User: Which surface of the target does this binder cover? The target is a GGDEF domain-containing protein from an unclassified Mesorhizobium, and the design is a 64-residue minibinder.

Target: MTDDRVSLSTPSYDSPHSIRHSKFKAKRGLTGLGNRRYFDEYLAAEWKRAVRTQSPLSLLMIDADHFKRYNETHGHMAGDEVLKQVAGVIQSTCNRSTDLAARYGGEEFVVVMVDASLAQSGTVAERLVQSVRELSIPHGSERVTISVGVATTVPNETHTPHDLINAADLALFRAKSEGRDRVVYQE

Starting binder: SRRERILRLFDAYLAHARRERDAFMDSLEAQGITGEEGKRILGAYRDESLKRNKAVLEALRSQE

Predicted structure:
Amino acid sequence: MTDDRVSLSTPSYDSPHSIRHSKFKAKRGLTGLGNRRYFDEYLAAEWKRAVRTQSPLSLLMIDADHFKRYNETHGHMAGDEVLKQVAGVIQSTCNRSTDLAARYGGEEFVVVMVDASLAQSGTVAERLVQSVRELSIPHGSERVTISVGVATTVPNETHTPHDLINAADLALFRAKSEGRDRVVYQE
Amino acid sequence: SRRERILRLFDAYLAHARRERDAFMDSLEAQGITGEEGKRILGAYRDESLKRNKAVLEALRSQE
Repeated sequence: MTDDRVSLSTPSYDSPHSIRHSKFKAKRGLTGLGNRRYFDEYLAAEWKRAVRTQSPLSLLMIDADHFKRYNETHGHMAGDEVLKQVAGVIQSTCNRSTDLAARYGGEEFVVVMVDASLAQSGTVAERLVQSVRELSIPHGSERVTISVGVATTVPNETHTPHDLINAADLALFRAKSEGRDRVVYQE
Repeated sequence: SRRERILRLFDAYLAHARRERDAFMDSLEAQGITGEEGKRILGAYRDESLKRNKAVLEALRSQE
């Protein structure tokens, strides 16, 4: 079931889930995490499962604080190392076999946690923030930090995965606008 | 399907909106606008963005 081709559509061949089960991943870039396309496919599949099982699905949206300024000060090679270290923290912290971590954008990451309540996913998010602080990477008079938005839902047929992504993204924006270096939960 | 098209359009809108938001946050930072002043400005930006996102989605869905 390992397949290096990633598809936007539901697999036309038998894939899903659990798919198979040594975890395989689409091509990876700098951080070794999944890519945005793999995330979209994984979330869509787990959404359908969670609708059927009526289980909670959580999303952590993560952004490296002041990353553009970090690159301007230290250069992109140093910035790339920061992203690798943040990704390492994410992988070591989000280590359940059903967790998926992916690079969502340039300095943005996402984690899907299946069968995880807001309390469980919040605990993971707080640990992520703390663990990145503990990397103690200098950034001016401060250190490199991350901000995290957390959203959890029990999916139903009237909603889509986009609703969960939006909720986590809005929470992340609140985290950044309220001072960064923190977790904010969907309201 | 129409539902799939609506979702793709809203995704494109959100991707653009996120880039615009992040560019604005970067601009405030570059101008030294931080602390309580920055929080107030970004709070106002967030409130208007939420209204706009909701209106756009409703407009897209009204064609169903």

Expert: The binder's two helices lie across a mostly helical face, running roughly from target H162 to E178. There, hydrophobic L170 and F173 sit among charged residues such as D169, R174 and K176. Every structure and binding outcome here is computed, and none is measured.

User: Does L to K at position 50 leave binding unchanged?

Expert: No, predicted binding rises sharply. On the binder's second helix, L50 rests against target L170. Lysine keeps that contact and adds a salt bridge to target E187, probably because its long stem can pack while its tip pairs with the acid. This candidate becomes the current lead.

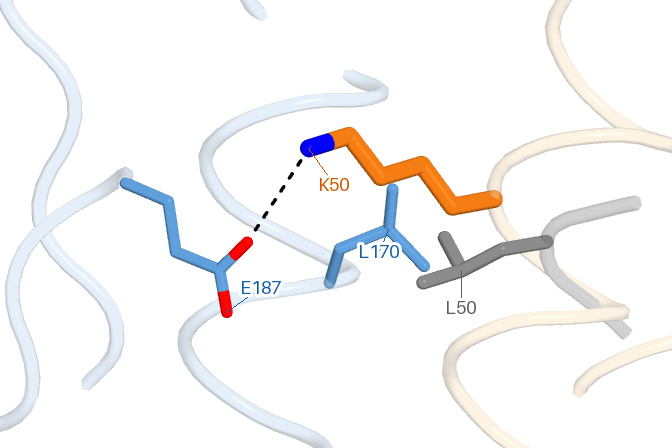
L to K at position 50 beside target L170 and E187, with the old side chain gray, the new one orange and target residues blue. Only one of the repeated predictions is pictured each time, with dashes for its possible hydrogen bonds; a bond that most other predictions lack is treated as absent in the text.

User: Give me a call on R to G at position 46, K to L at position 50 and R to L at position 61: keep, cut, or indifferent?

Expert: Cut; modelled binding worsens greatly. Binder R46 loses its packing against target F173 and R174, positions 46 and 50 both give up salt bridges to target E187, and position 61 lets go of target T160 and D163. Undoing the previous gain probably matters, but the three effects cannot be separated.

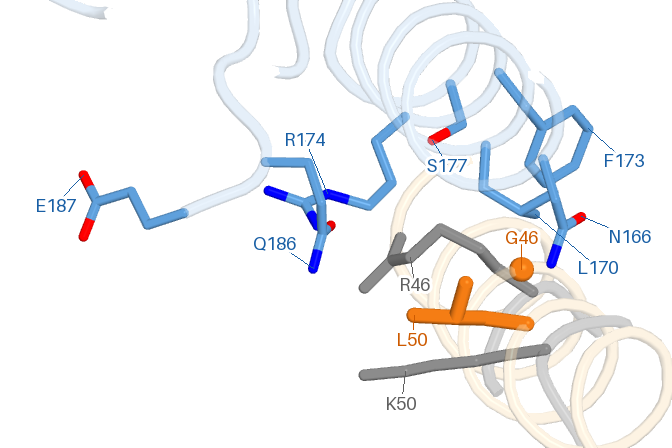
R to G at position 46 and K to L at position 50, near target L170, F173, R174 and E187.

User: Label L to D at position 7 as a gain, a loss, or neutral for binding.

Expert: A predicted loss. This first-helix residue still touches target H162 and even adds a backbone hydrogen bond to it. The contacts don't explain the decline, though partly shielding a charge from water may be costly.

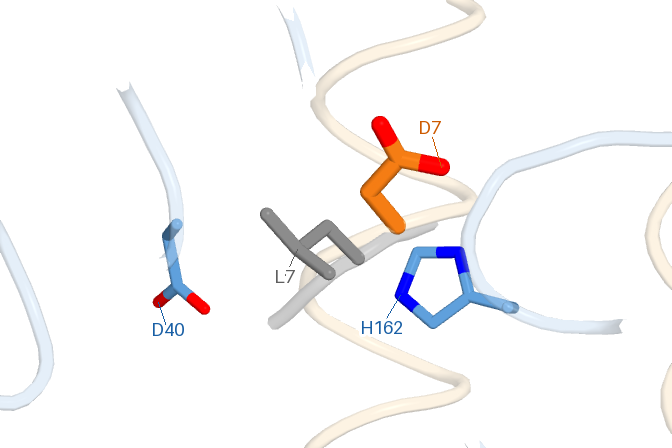
L to D at position 7, with target D40 and H162.

User: Does R to Y at position 46 help or hurt?

Expert: It helps greatly in the prediction. Arginine bridges to target E187, but lies against target F173 and the similarly charged R174. Tyrosine gives up the bridge and covers target L170, F173 and R174. A broad, neutral ring plausibly suits this patch while relieving repulsion. This becomes the current lead.

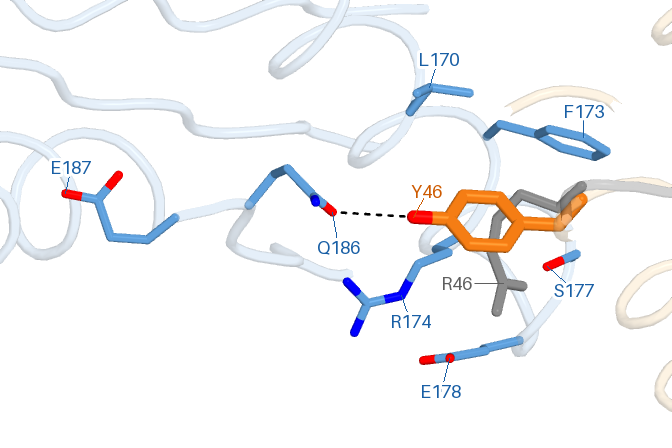
R to Y at position 46, among target L170, F173, R174 and E187.

User: If the current lead acquires F to Y at position 10, which way does binding move?

Expert: Steeply downward, the prediction says. On the first helix, binder F10 nestles against target H162 and N166, whereas tyrosine only grazes N166. Its added hydroxyl may be hard to accommodate, and a new hydrogen bond from binder E29 to target H66 does not make up the difference.

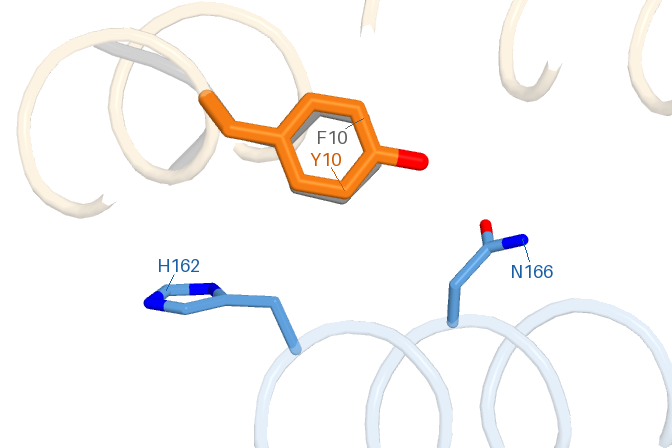
F to Y at position 10, beside target H162 and N166.

User: Suppose F to M at position 10 is introduced instead. What happens?

Expert: Little change in binding is expected. Methionine keeps target H162 but loses N166, while binder L14 picks up both. That neighbor may compensate for the missing ring. The current lead keeps F10.

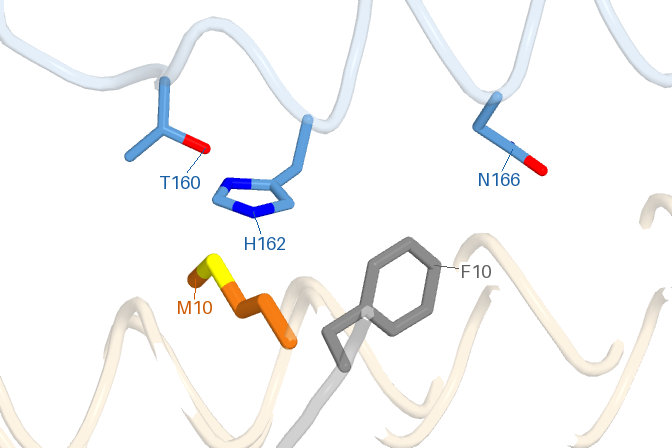
F to M at position 10, with target T160, H162 and N166.

User: Does combining L to T at position 7, R to K at position 18 and Y to E at position 46 leave binding unchanged?

Expert: No, computed binding falls sharply, and the binder shifts. Position 7 moves from target H162 to T160. On the first helix, K18 retains salt bridges to target E108 and D169 but loses Y104. Binder E46 pairs with target R174 while abandoning L170 and F173. Lost packing may outweigh the new charge pair, though no single mutation can be blamed.

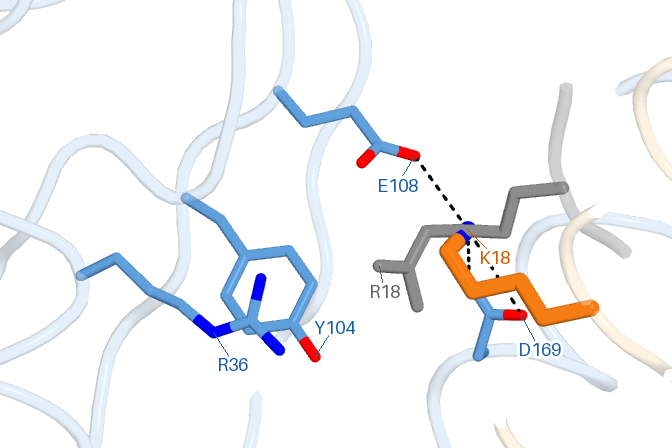
R to K at position 18, near target R36, Y104, E108 and D169.

User: Give me a call on L to A at position 7: keep, cut, or indifferent?

Expert: Indifferent; predicted binding is flat. Leucine's packing and backbone hydrogen bond with target H162 dwindle to a light touch. Bulk seems dispensable here, suggesting that aspartate's trouble is its charge. Binder L7 stays.

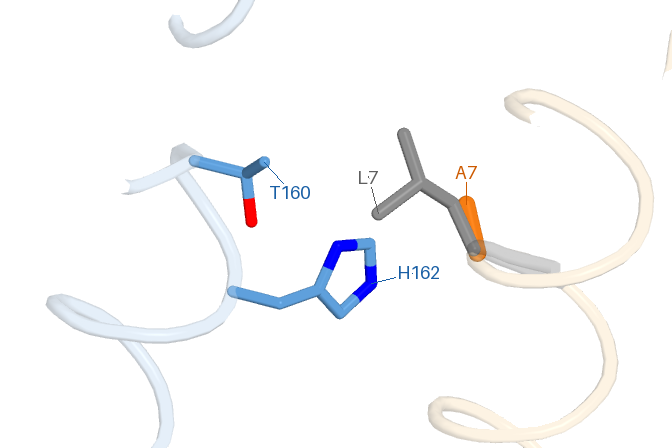
L to A at position 7, beside target T160 and H162.

User: Label Y to L at position 46: gain, loss, or neutral?

Expert: A loss in modelled binding. Leucine touches the same target residues, L170, F173 and R174, so the partners alone don't explain it. Tyrosine's larger, flatter surface may fit them more closely.

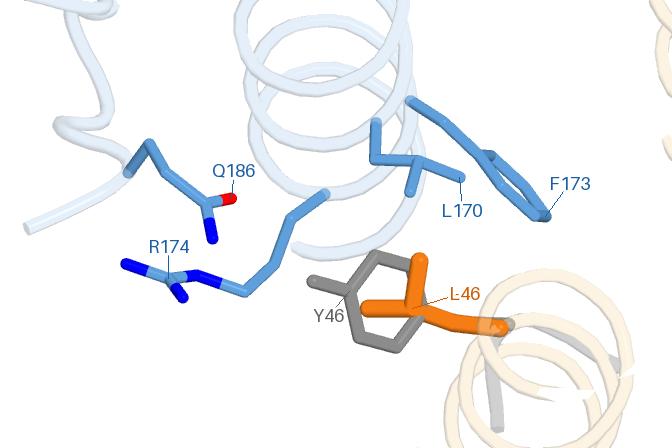
Y to L at position 46, with target L170, F173 and R174.

User: Does L to T at position 14 help or hurt?

Expert: It hurts predicted binding. On the first helix, L14 leans on target D169, while the shorter threonine finds no lasting partner. Binder R61 also loses its hydrogen bond to target T160. Reduced reach and threonine's weaker preference for helices could both contribute.

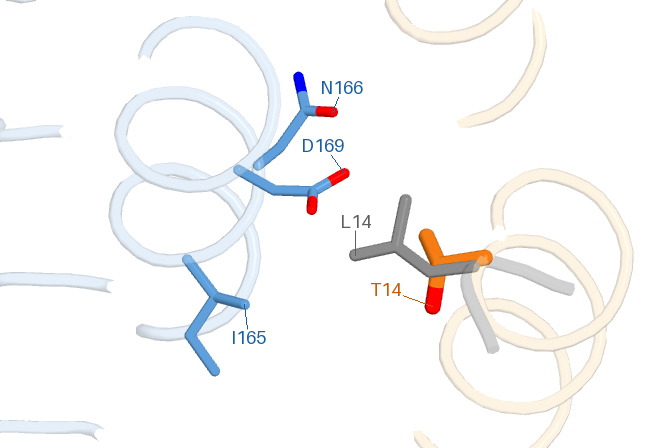
L to T at position 14, near target I165, N166 and D169.

User: If the current lead acquires E to L at position 29, L to M at position 42 and Y to F at position 46, where does binding go?

Expert: Far downward in the prediction, with the binder docking differently. Position 29 trades a salt bridge with target R180 for packing against F173, K176 and S177. Position 42 moves from target S177 to F173, and binder F46 lands on target N166, D169 and L170. The added hydrophobicity may favor another placement, so this says little about phenylalanine alone.

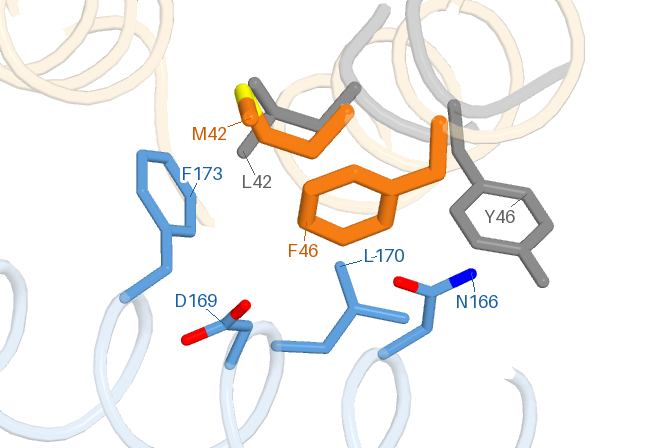
Y to F at position 46 and L to M at position 42, with the earlier binder overlaid on the candidate's pose near target N166, D169, L170 and F173.

User: Suppose F to M at position 10, R to E at position 52 and E to M at position 64 arrive together. What happens?

Expert: Binding is expected to improve, and this becomes the current lead. Binder M10 keeps target H162, L14 gains target H162 and N166, and binder L57 also reaches N166. Position 52 has no stable target contact either way, and the terminal M64 just brushes target T160.

Elsewhere, binder D22 no longer sits near the like charge of target D63, while links from binder D11 to target R36 and binder R61 to target T160 disappear. Since M10 alone is neutral, the other mutations or the combination presumably matter, but the contacts don't show how.

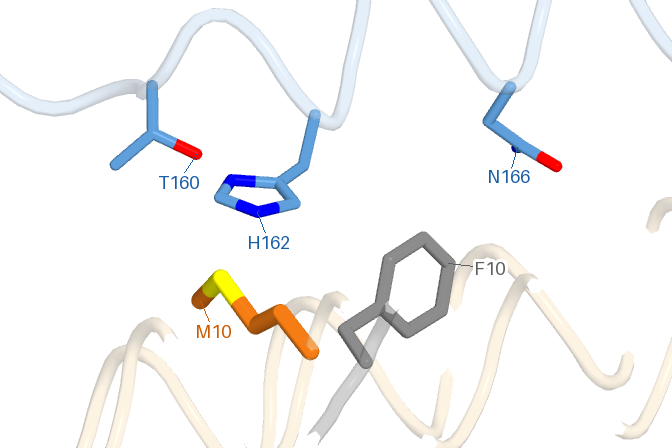
F to M at position 10, shown against target T160, H162 and N166.

User: Does combining R to A at position 3, R to D at position 18 and R to E at position 21 leave binding unchanged?

Expert: No, predicted binding drops severely, and no reliable bound arrangement emerges. In the current lead, R3 only skims target T160, but binder R18 and R21 both form salt bridges with target D169 and lie against Y104 and F173, respectively. Two acids there probably turn attraction into repulsion, although no mutation is isolated.

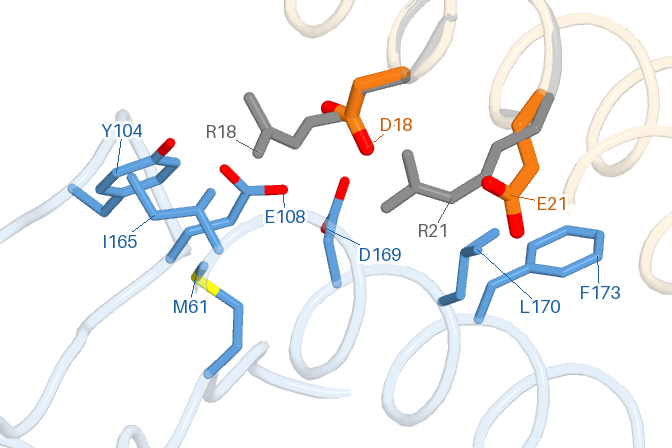
R to D at position 18 and R to E at position 21, overlaid on the earlier pose near target Y104, E108, D169 and F173.

User: Your call on A to E at position 59: keep, cut, or indifferent?

Expert: Indifferent; computed binding holds level. Neither residue at this second-helix position engages the target consistently, which likely explains the tolerance. Binder A59 stays.

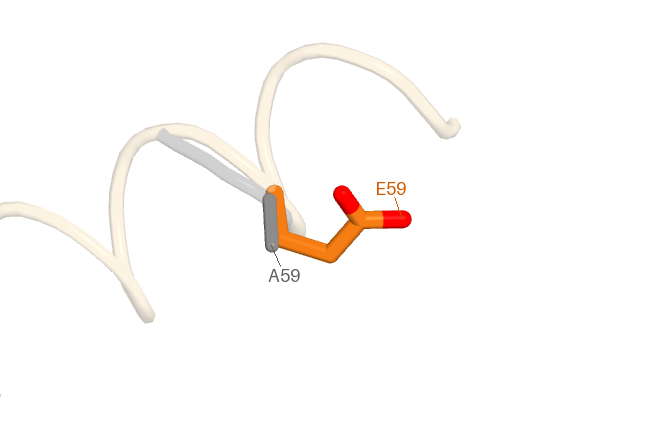
A to E at position 59, with no target residue close enough to draw.

User: Label R to L at position 61, on its own, as gain, loss, or neutral.

Expert: Neutral, as modelled. Late in the second helix, arginine touches target H159 and forms a salt bridge with D163. Leucine merely brushes the target loop from T158 to T160. The bridge may be worth little because water competes for both charges. The current lead keeps R61.

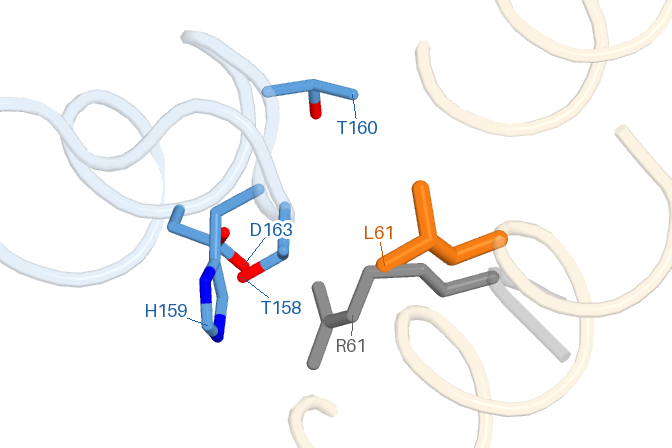
R to L at position 61, beside target T158, H159, T160 and D163.

User: Do D to K at position 11, L to I at position 14 and Y to V at position 46 together help or hurt?

Expert: They hurt predicted binding. Binder K11 still touches target H162 and pairs with D40, but approaches the positive R36. Binder I14 preserves contact with target H162 and N166. Valine retains only target F173, where tyrosine also covers L170, R174 and E187. That smaller footprint is a plausible but unisolated cause, despite a new salt bridge from binder D47 to target R174.

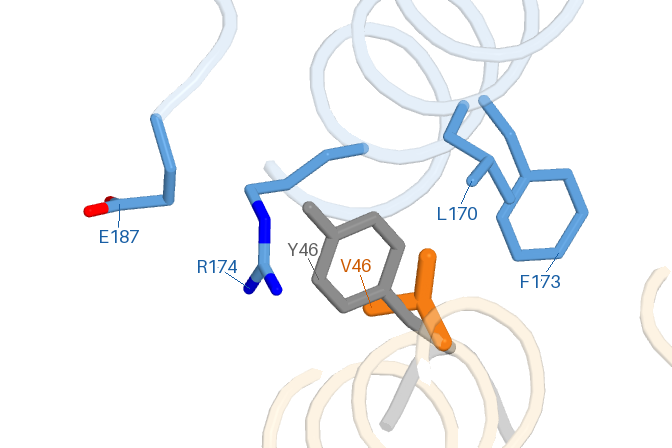
Y to V at position 46, with target L170, F173, R174 and E187.

User: If the current lead acquires Y to G at position 45, which way does binding move?

Expert: Probably nowhere; the prediction stays about the same. Glycine removes this second-helix residue's contact with target F173. Binder R21, M25, L42 and Y46 also surround that ring, perhaps making Y45 redundant. The mutation is not carried forward.

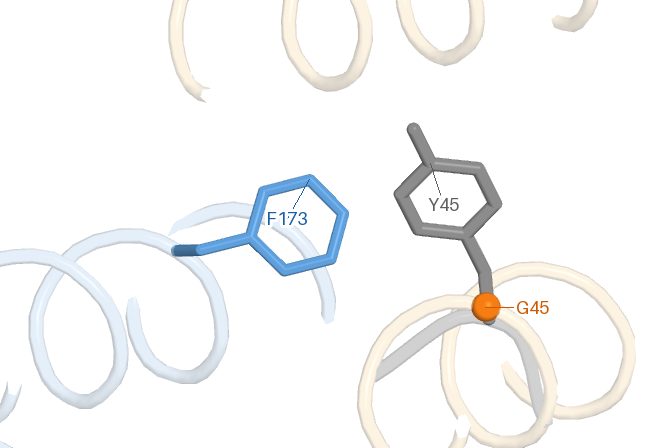
Y to G at position 45, beside target F173.

User: Which design comes out best overall?

Expert: The one carrying F to M at position 10, R to Y at position 46, L to K at position 50, R to E at position 52 and E to M at position 64. Its interface is confidently modelled, and its predicted binding is far better than the starting design's.

Final binder: SRRERILRLMDAYLAHARRERDAFMDSLEAQGITGEEGKRILGAYYDESKKENKAVLEALRSQM

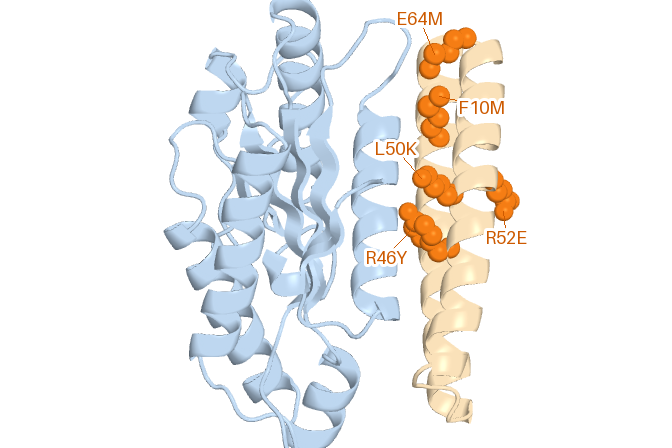
The final complex, with the target pale blue, the binder pale orange and side chains that differ from the start as orange spheres.

User: So what does this target want from a binder?

Expert: The predictions most clearly favor tyrosine at binder position 46, spread over target L170, F173 and R174, and lysine at position 50, lying against target L170 while reaching E187. On the first helix, they favor phenylalanine or methionine at 10 and leucine at 14, near target H162 and N166. Arginines at 18 and 21 appear to suit target D169, though that evidence comes from combined mutations. Binder positions 45, 59 and 61 tolerate the substitutions tried, and position 7 accepts alanine.

The predictions argue against aspartate at binder position 7, tyrosine at 10, threonine at 14, and leucine or arginine at 46. More tentatively, they disfavor other small side chains at 46 and acids facing target D169.